# Mutating a nanobody against the UPF0102 protein GXZ70_06230

The target was the UPF0102 protein GXZ70_06230, or a domain of it. Its modelled binding site spanned strands, a helix and neighbouring loops.

Target sequence: MSIGSYGEDLAERFLINKGYKILERNFRCRLGEIDIIAMDGTVLVFIEVKTRRNQKFGLPCEAITSEKFRHLKKAATYYAMVSSMETYDMRIDVIEILIKGGKHYLHHLENAQR

Starting nanobody: QVQLVESGGGVVQAGGSLRLSCAASGSGVTINNMAWYRQAPGNVRRLVAAINLENGKTNYEDSVRGRFTISRDNAENTVSLQMNSLKPEDTAIYYCNVLYLDRRTRRFDRSWGQGTQVTVSS

Predicted starting complex, target first:
């Protein structure tokens, strides 16, 4: 299992424990990719998962580039269209996971598109 | 919870047609979206067609657009997938999916059908 795939599994479990309902994993289209798509109550949530081994603990989640955010937004818009879910409230979140010494540290930044 | 009853699968020659049906039922819920997914051997389950039951909007994966039609049937919370001009690559297990609002918790949840086999022979 790759570190990225392991991180996505951890993020999924975290979201399920938070009461989210997972709709898709690893959605891909020509416009981009979305790691996790879920419902948080009535809100459609698109989640980017960032998994690291070599980053200093506590770095801010603002590390999403403008370009990455733009691709994520385009892919999210496409998903909403093809699934006929354009009328739902939507949000983009980031989950950062640091894996160190057989442990993981998880930070969930809700509404990262602000 | 929501229960799904799927029907209509089978074996058909290339160029033929099949119609799948899915009826959703459950107390204390509002059925918001219904969709068909399919899973070919060795592949992940993928979206085929979707309908929003509140506004009737439909959408389709590109490879089936123009050949497949998702529609509401006369029965409440029942949708059909009319599949025309079938090709061998359409061979898959087709799953009905619902997204529903649990009115008690006010949270969306989803349910899957058991799947129905569609086999298109050349």
């Amino acid at each position: 299992m790759s570190i990225g795939s392991y991180g996505e599994d951890l993020a999924e479990r975290f979201l399920i424990n938070k009461g989210y309902k997972i709709l898709e994993r690893n959605f891909r289209c020509r416009l981009g990719e979305i790691d996790i798509i879920a419902m948080d109550g009535t809100v459609l949530v698109f989640i980017e998962v960032k998994t690291r081994r070599n980053q200093k603990f506590g770095l801010p989640c603002e590390a999403i580039t403008s370009e990455k955010f733009r691709h994520l937004k385009k892919a999210a818009t496409y998903y909403a269209m093809v699934s006929s879910m354009e009328t739902y409230d939507m949000r983009i979140d980031v989950i950062e996971i640091l894996i160190k010494g057989g442990k993981h540290y998880l930070h969930h930044l809700e509404n990262a598109q602000r | 919870q929501v229960q799904l009853v799927e029907s209509g699968g089978g074996v058909v020659q290339a160029g033929g047609s099949l119609r799948l049906s899915c009826a959703a039922s459950g107390s204390g819920v509002t059925i918001n979206n219904m969709a068909w997914y399919r899973q070919a051997p060795g592949n992940v389950r993928r979206l085929v067609a979707a309908i929003n039951l509140e506004n009737g909007k439909t959408n389709y994966e590109d490879s089936v657009r123009g050949r497949f039609t998702i529609s509401r049937d006369n029965a409440e919370n029942t949708v059909s997938l009319q599949m025309n001009s079938l090709k061998p690559e359409d061979t898959a297990i087709y799953y009905c999916n619902v997204l529903y609002l649990d009115r008690r918790t006010r949270r969306f949840d989803r349910s899957w059908g058991q799947g129905t086999q569609v086999t298109v022979s050349s």

Every structure and binding outcome below was computed from a model of the interface, not measured. Numbering is sequential along each chain and follows no antibody scheme.

Initially, the binder's CDR1 and CDR2 loops met the target between Met81 and Tyr88. CDR3 reached target Lys21, Leu23, Met39 and Tyr88, while the framework met target Glu24, Val82 and Ser83.

## 1. I51V and R107G

The I51V/R107G candidate, set against the starting design, was predicted to be a far weaker binder. Binder Ile51 had only grazed target Ser84, whereas Arg107 had hydrogen-bonded to the target's Gly19 backbone, paired with Asp40 and rested against Gly41. The candidate could not be placed reliably, plausibly because glycine removed that long side chain and loosened CDR3.

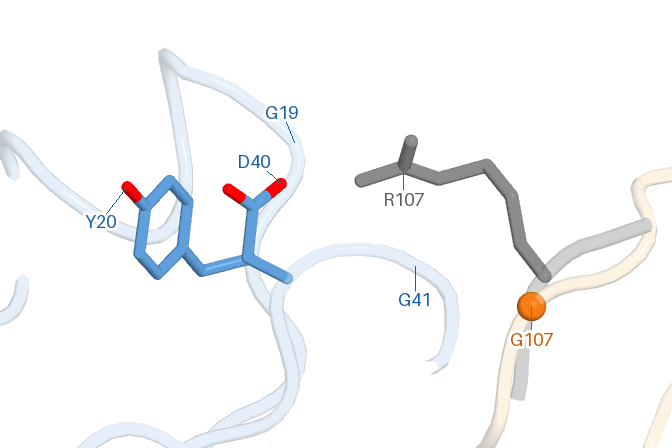
R107G is shown near Gly19, Asp40 and Gly41, with the old side chain gray, the new residue orange and target residues blue. Here and below, any dashes link polar atoms that lie close in one sampled model; the text follows the consensus of the predictions, so the two can differ.

## 2. N33D, N55Y and R110K

Per the model, N33D, N55Y and R110K probably impaired recognition severely relative to the starting design. Binder Asn33 had hydrogen-bonded to target Tyr88 and the Ser84 backbone, and Arg110 to the target's Leu23 backbone; Asn55 had merely brushed target Thr87. No dependable complex emerged. Aspartate lacks asparagine's donor group and lysine lacks arginine's geometry, so either could have disrupted these bonds.

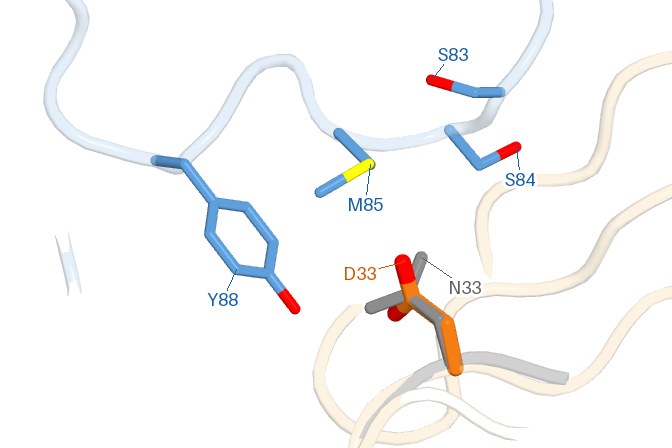
N33D is overlaid on the earlier pose beside target Ser84 and Tyr88.

## 3. N55K, F108L and R110Y

The next mutations were N55K, F108L and R110Y. Relative to the starting design, predicted affinity was sharply lowered, and the binding position became uncertain. Binder Phe108 had lain against target Met39, Thr42 and Tyr88. Leucine's shorter reach, or the loss of binder Arg110, seemed a likelier cause than the change at peripheral Asn55.

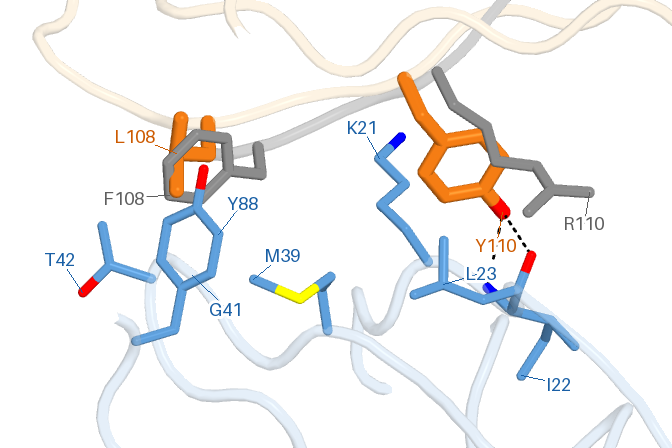
F108L and R110Y are shown with target Leu23, Met39 and Tyr88.

## 4. N32L, A50W and R106K

In the N32L/A50W/R106K candidate, the binder's modelled hold was much weaker than the starting design's. Binder Asn32 and Arg106 had only skimmed the target, but Ala50 had sat against target Ser83. Tryptophan may have been too bulky there, although no trustworthy structure was available to show it.

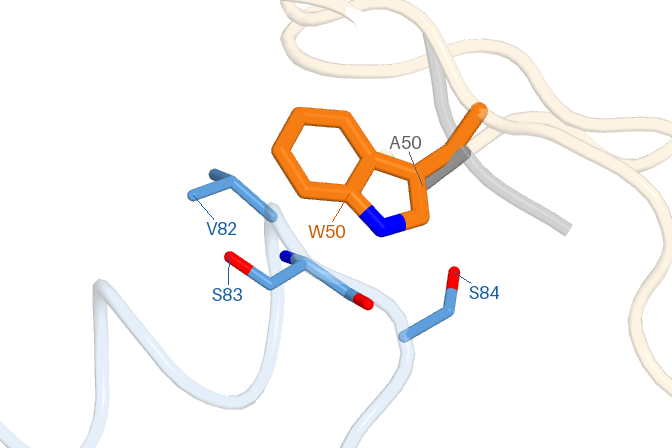
A50W is shown beside target Val82, Ser83 and Ser84.

## 5. N32V, L99R and R110F

The N32V/L99R/R110F candidate was a far weaker predicted binder than the starting design and found no convincing placement. Binder Leu99 had nestled against target Met85 and Tyr88, a largely nonpolar patch where arginine's charge was probably unwelcome. Phenylalanine at binder position 110 also offered no side-chain donor for the target's Leu23 backbone.

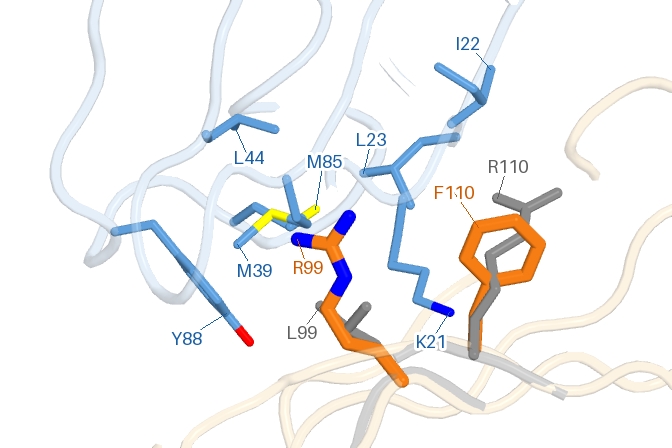
L99R and R110F are overlaid on the earlier pose near target Leu23, Met85 and Tyr88.

## 6. N59Y and R110N

According to the model, N59Y and R110N probably left recognition far poorer than in the starting design. Binder Asn59 had contacted target Met81 and Val82, hydrogen-bonding to the Met81 backbone. The new contacts were unresolved, but tyrosine may have crowded the helix, or binder Asn110 may have fallen short of target Leu23.

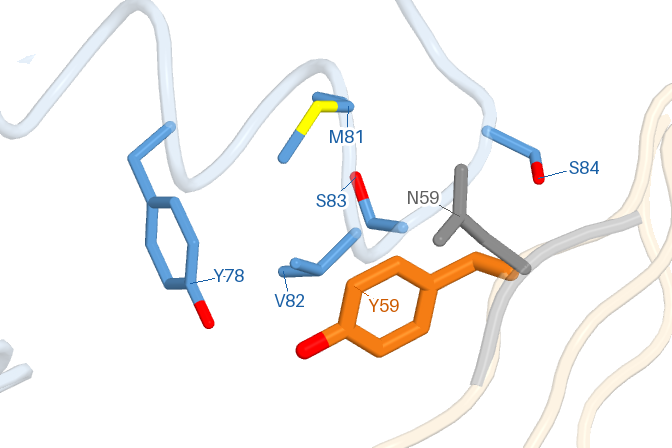
N59Y is overlaid on the earlier pose beside target Tyr78, Met81 and Val82.

## 7. R106A, R107Y and F108L

This candidate combined R106A, R107Y and F108L. Relative to the starting design, computed affinity was greatly lowered. This stretch of CDR3 had followed the target loop around Gly41, to which binder Phe108 was joined backbone to backbone. Replacing consecutive side chains may have unseated it, though the modelled complex was too uncertain to confirm this.

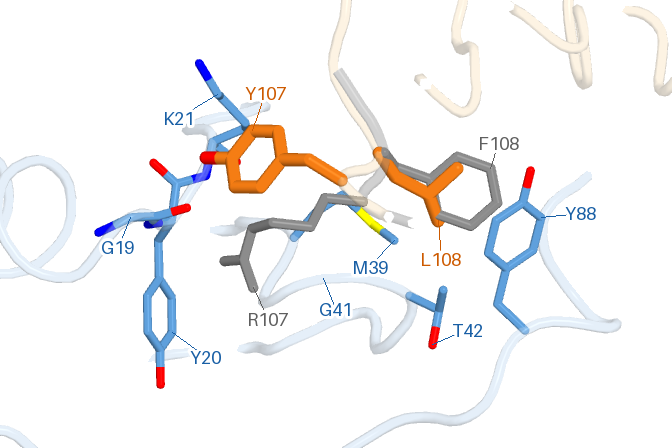
F108L and R107Y are overlaid on the earlier pose near target Gly19, Met39 and Gly41.

## 8. E54R, R106Q and F108M

In the E54R/R106Q/F108M candidate, the predicted hold on the target was stronger than the starting design's. Binder Met108 kept the contacts with target Met39, Thr42 and Tyr88 and the backbone bond to Gly41, and now also pressed against Gly41. Binder Asn32 gained a hydrogen bond to target Tyr88, while positions 54 and 106 still made little or no contact.

Flexible methionine may have fitted the patch better, but its effect was not isolated. All three mutations were carried forward.

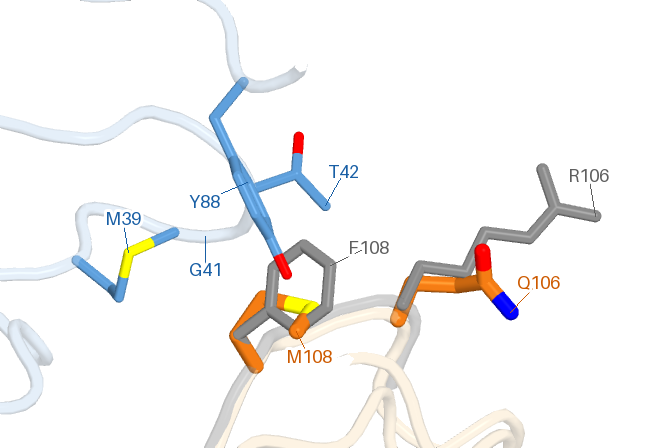
F108M and R106Q are shown with target Met39, Gly41, Thr42 and Tyr88.

## 9. I51Q, M108T and R110M

The I51Q/M108T/R110M candidate, set against the best design so far, was predicted to bind far more weakly and had no well-defined pose. Threonine was probably too short and polar to replace binder Met108 against target Met39 and Tyr88. Methionine also lacked the donor groups of binder Arg110, which had bonded to target Leu23.

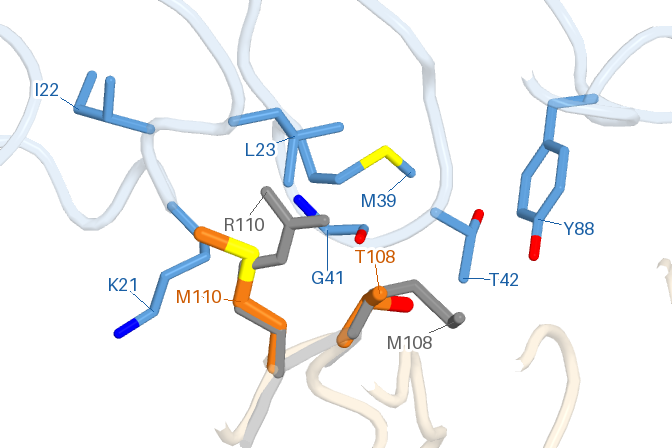
R110M and M108T are overlaid on the earlier pose near target Leu23, Met39 and Tyr88.

## 10. T58A and R107L

Per the model, T58A and R107L probably impaired recognition severely. Binder Thr58 had scarcely met target Ser84, whereas Arg107, now without its salt bridge, had still bonded to the target's Gly19 backbone and touched Gly41. Leucine's side chain cannot form hydrogen bonds, which may help explain why the complex became unreliable.

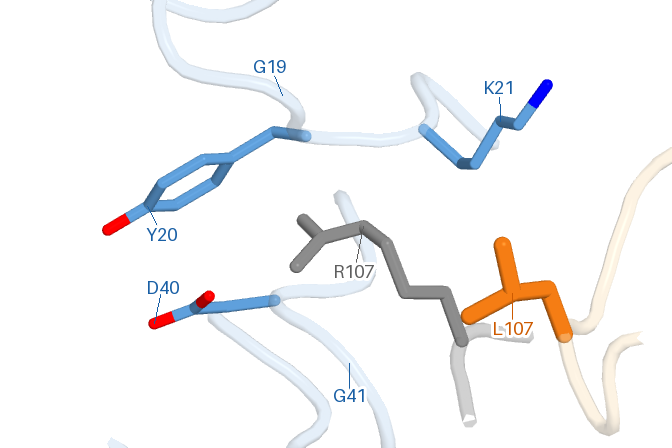
R107L is shown with target Gly19, Lys21 and Gly41.

## 11. N33M and R110N

Next came N33M and R110N. Relative to the best design so far, predicted affinity was sharply lowered, and no credible arrangement was found. Methionine could not reproduce the polar bonds from binder Asn33 to target Ser84 and Tyr88, and asparagine lacked the reach of binder Arg110. Either loss could have been responsible.

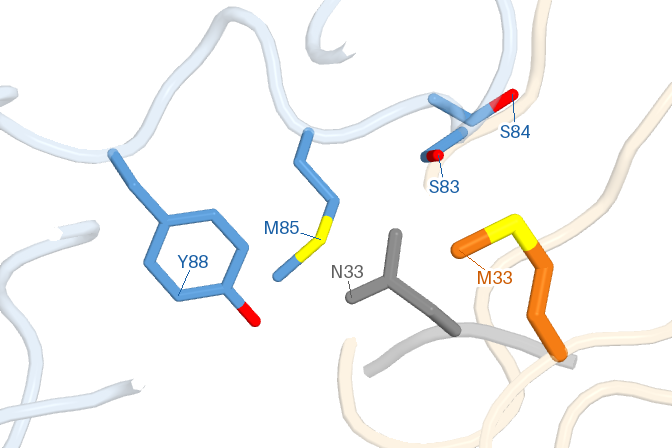
N33M is shown beside target Ser84, Met85 and Tyr88.

## 12. T58N and N59H

In the T58N/N59H candidate, the binder's modelled hold was stronger, and the pose shifted. Binder His59 lay against target Met81 and Val82, giving up Asn59's hydrogen bond, while position 58 lost its faint contact with target Ser84.

Binder Asn32 and Asn33 both lost their hydrogen bonds to target Tyr88. Asn33 also released the target's Ser84 backbone, instead bonding to the Val82 backbone and Ser84 side chain and resting on Ser83. The gain may therefore have reflected better overall seating on the helix end. Both mutations were kept.

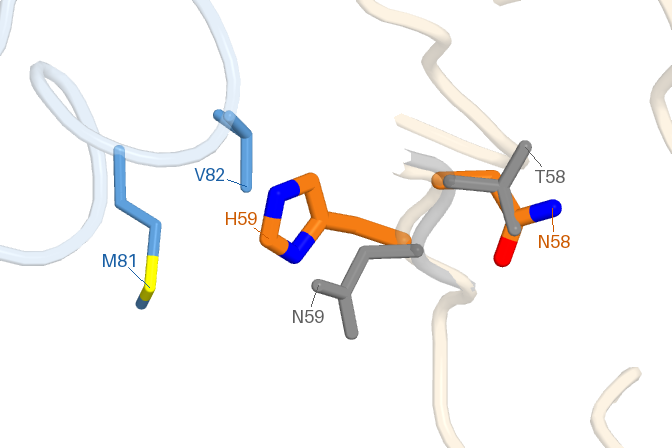
N59H and T58N are shown near target Met81 and Val82, with the old binder laid onto the new pose.

## 13. N52D, L99A and Q106G

The N52D/L99A/Q106G candidate, set against the best design so far, was a stronger predicted binder. Binder Asp52 turned a simple contact with target Ser84 into a hydrogen bond, despite the like charge of nearby Glu86. Binder Leu99 had pressed on target Leu23, Ser83 and Met85, but Ala99 only grazed the latter two. Binder Gly106 came lightly into contact with target Thr42 and Tyr88.

Elsewhere, binder Arg107 settled against target Lys21 and Met39, and binder Trp112 against target Glu24. The smaller side chains may have let CDR3 reseat. All three mutations were carried forward.

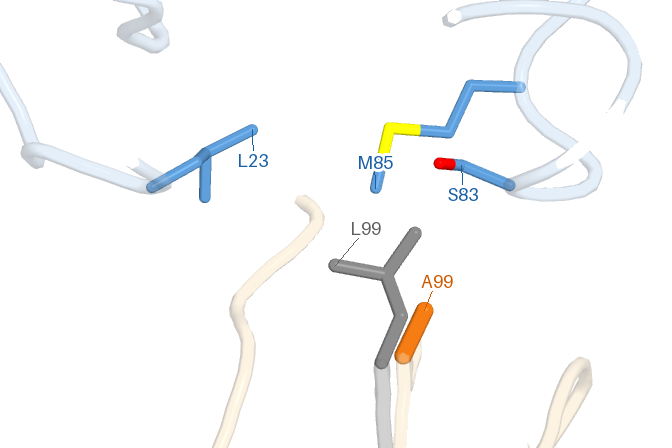
L99A is shown with target Leu23, Ser83 and Met85.

## 14. N32R and M108F

According to the model, N32R and M108F probably impaired recognition. Binder position 32 skimmed target Ser84 both before and after. Binder Phe108 kept methionine's contacts with target Met39, Met85 and Tyr88 and added Leu23, so the contacts did not explain the decline. A preference for methionine would agree with candidate 8, although neither comparison isolated it.

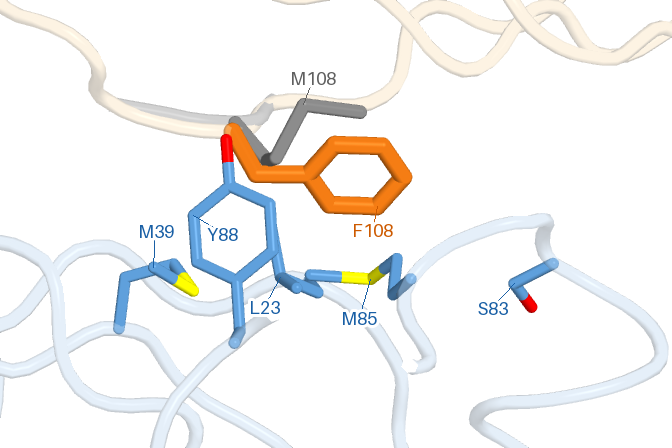
M108F is shown with target Leu23, Met39, Met85 and Tyr88.

## 15. R107E and D109G

This candidate carried R107E and D109G. Relative to the best design so far, predicted affinity was lowered. Glycine gave up the close fit and salt bridge between binder Asp109 and target Lys21. Binder Glu107 took over the bridge and touched target Gly41, but lost arginine's packing against Lys21 and Met39. Binder Arg110 also paired with target Glu24. The new charge pairs apparently did not offset the lost packing or a more flexible loop.

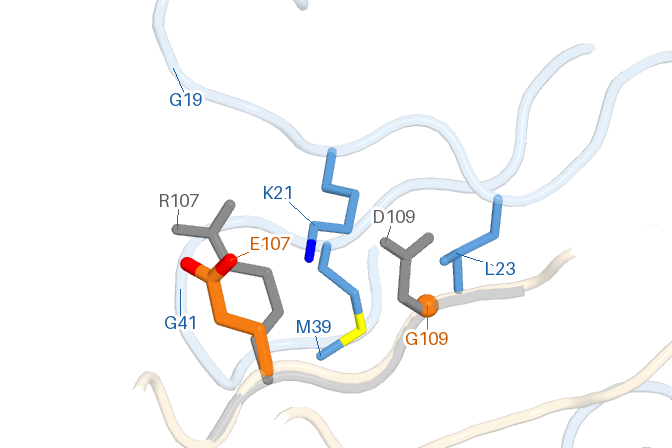
R107E and D109G are shown with target Lys21, Met39 and Gly41.

## 16. D52R, L101V and R107I

In the D52R/L101V/R107I candidate, the computed hold on the target was much weaker, and the placement was doubtful. Binder Leu101 had hardly reached target Tyr88. The likelier problems were a bulky arginine where binder Asp52 had bonded to target Ser84, and a branched isoleucine where Arg107 had stretched across target Lys21 and Met39.

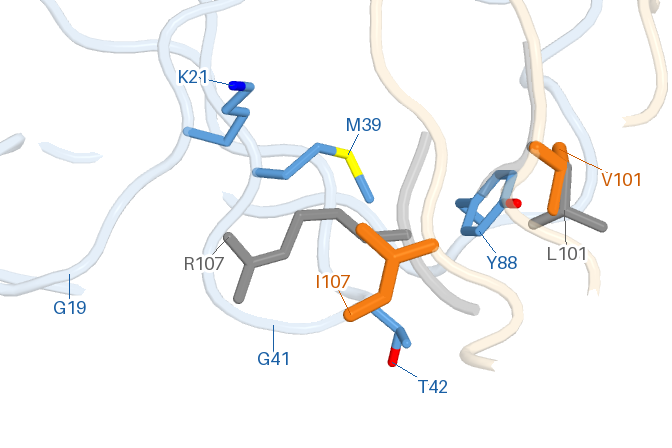
R107I and L101V are overlaid on the earlier pose near target Lys21, Met39 and Tyr88.

## 17. N33T, G106L and M108V

Per the model, N33T, G106L and M108V probably impaired recognition severely, leaving no dependable complex. Threonine may have missed the bonds from binder Asn33 to target Val82 and Ser84, and valine probably could not span target Met39, Met85 and Tyr88. Replacing binder Gly106 could also have restricted the loop.

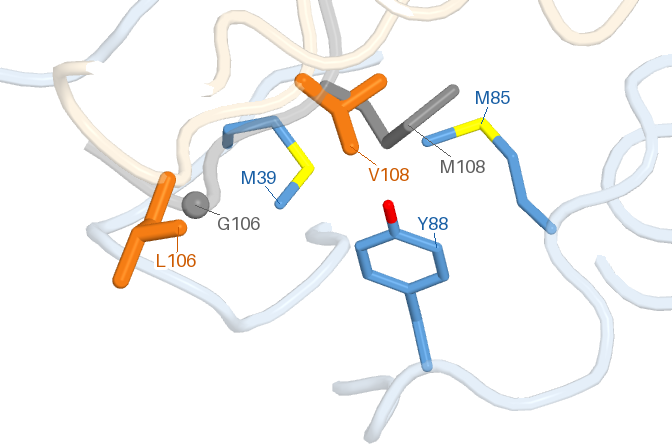
M108V and G106L are shown with target Met39, Met85 and Tyr88.

## 18. N33K, G106I and R107N

Here the mutations were N33K, G106I and R107N. Relative to the best design so far, expected affinity was greatly lowered, and the binding mode was unresolved. Lysine was plausibly too long for the place binder Asn33 had occupied against target Val82, Ser83 and Ser84. Asparagine may have been too short to replace binder Arg107 along target Lys21 and Met39.

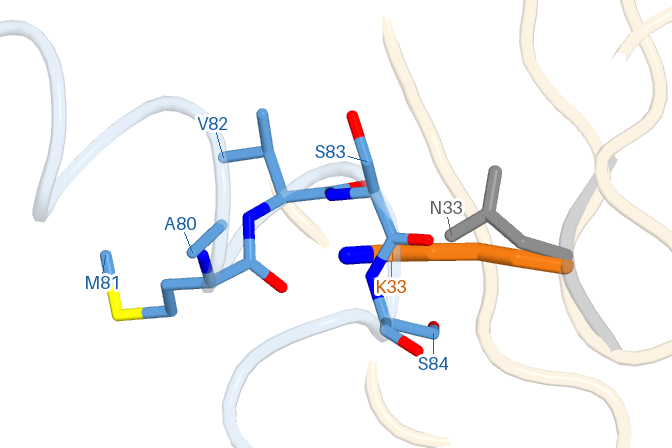
N33K is overlaid on the earlier pose beside target Val82, Ser83 and Ser84.

## 19. R103P, G106R and M108T

The R103P/G106R/M108T candidate, set against the best design so far, was a far weaker predicted binder and could not be positioned reliably. Binder Arg103 had made no lasting contact, but adding proline and removing glycine could have reshaped CDR3. Threonine probably also lost much of binder Met108's nonpolar contact with target Met39, Met85 and Tyr88.

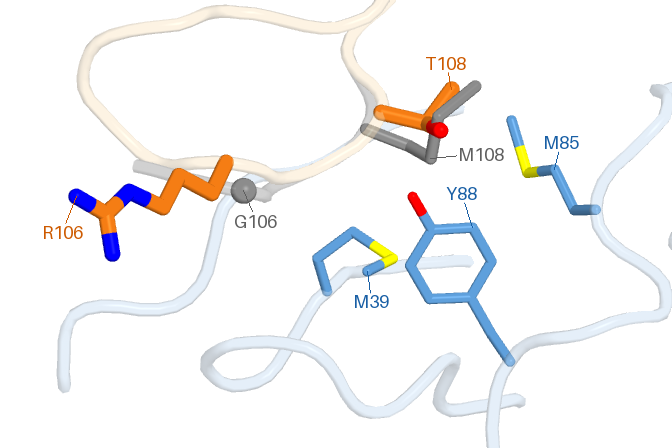
M108T and G106R are overlaid on the earlier pose near target Met39, Met85 and Tyr88.

## The final design and what the predictions favored

Candidate 13 was the best design overall, carrying N52D, E54R, T58N, N59H, L99A, R106G and F108M relative to the start. It was predicted to bind far better than the starting nanobody, with moderate confidence in its interface.

Final sequence: QVQLVESGGGVVQAGGSLRLSCAASGSGVTINNMAWYRQAPGNVRRLVAAIDLRNGKNHYEDSVRGRFTISRDNAENTVSLQMNSLKPEDTAIYYCNVAYLDRRTGRMDRSWGQGTQVTVSS

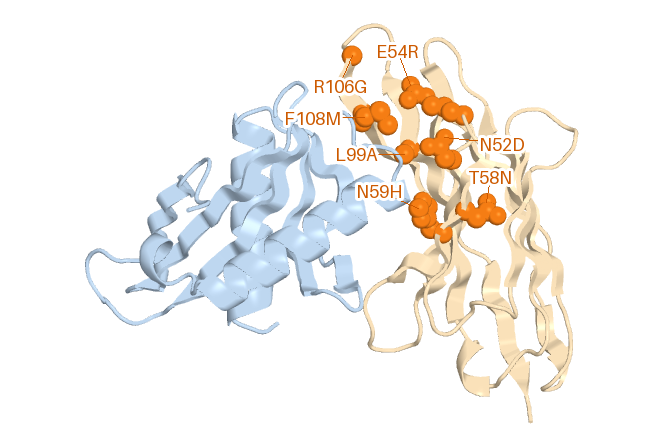
The final complex is shown with the target pale blue, the binder pale orange and side chains that differ from the start as orange spheres.

Because mutations always came in groups, preferences at single positions remained inferences. In the binder's CDR3, the predictions favored a long, flexible, nonpolar residue at 108, with methionine covering target Met39, Met85 and Tyr88. They also favored keeping Arg107 along target Lys21 and Met39, Asp109 paired with target Lys21, and Arg110 against target Leu23, where it finally hydrogen-bonded to target Tyr79 and Ser83. Small residues suited binder positions 99 and 106.

At the target's helix end, the predictions favored compact polar groups, with binder Asn33 and Asp52 bonding to target Ser84 and binder His59 resting on target Met81 and Val82. Unmutated framework residues completed the interface, including Tyr37 and Trp112 at target Glu24 and Asp62 paired with target Arg30.

The changes to avoid were those that accompanied large predicted losses: replacing binder Asn33, Arg107 or Arg110, putting a shorter, branched residue at 108, and introducing bulk at 50 or a positive charge at 52 or 99.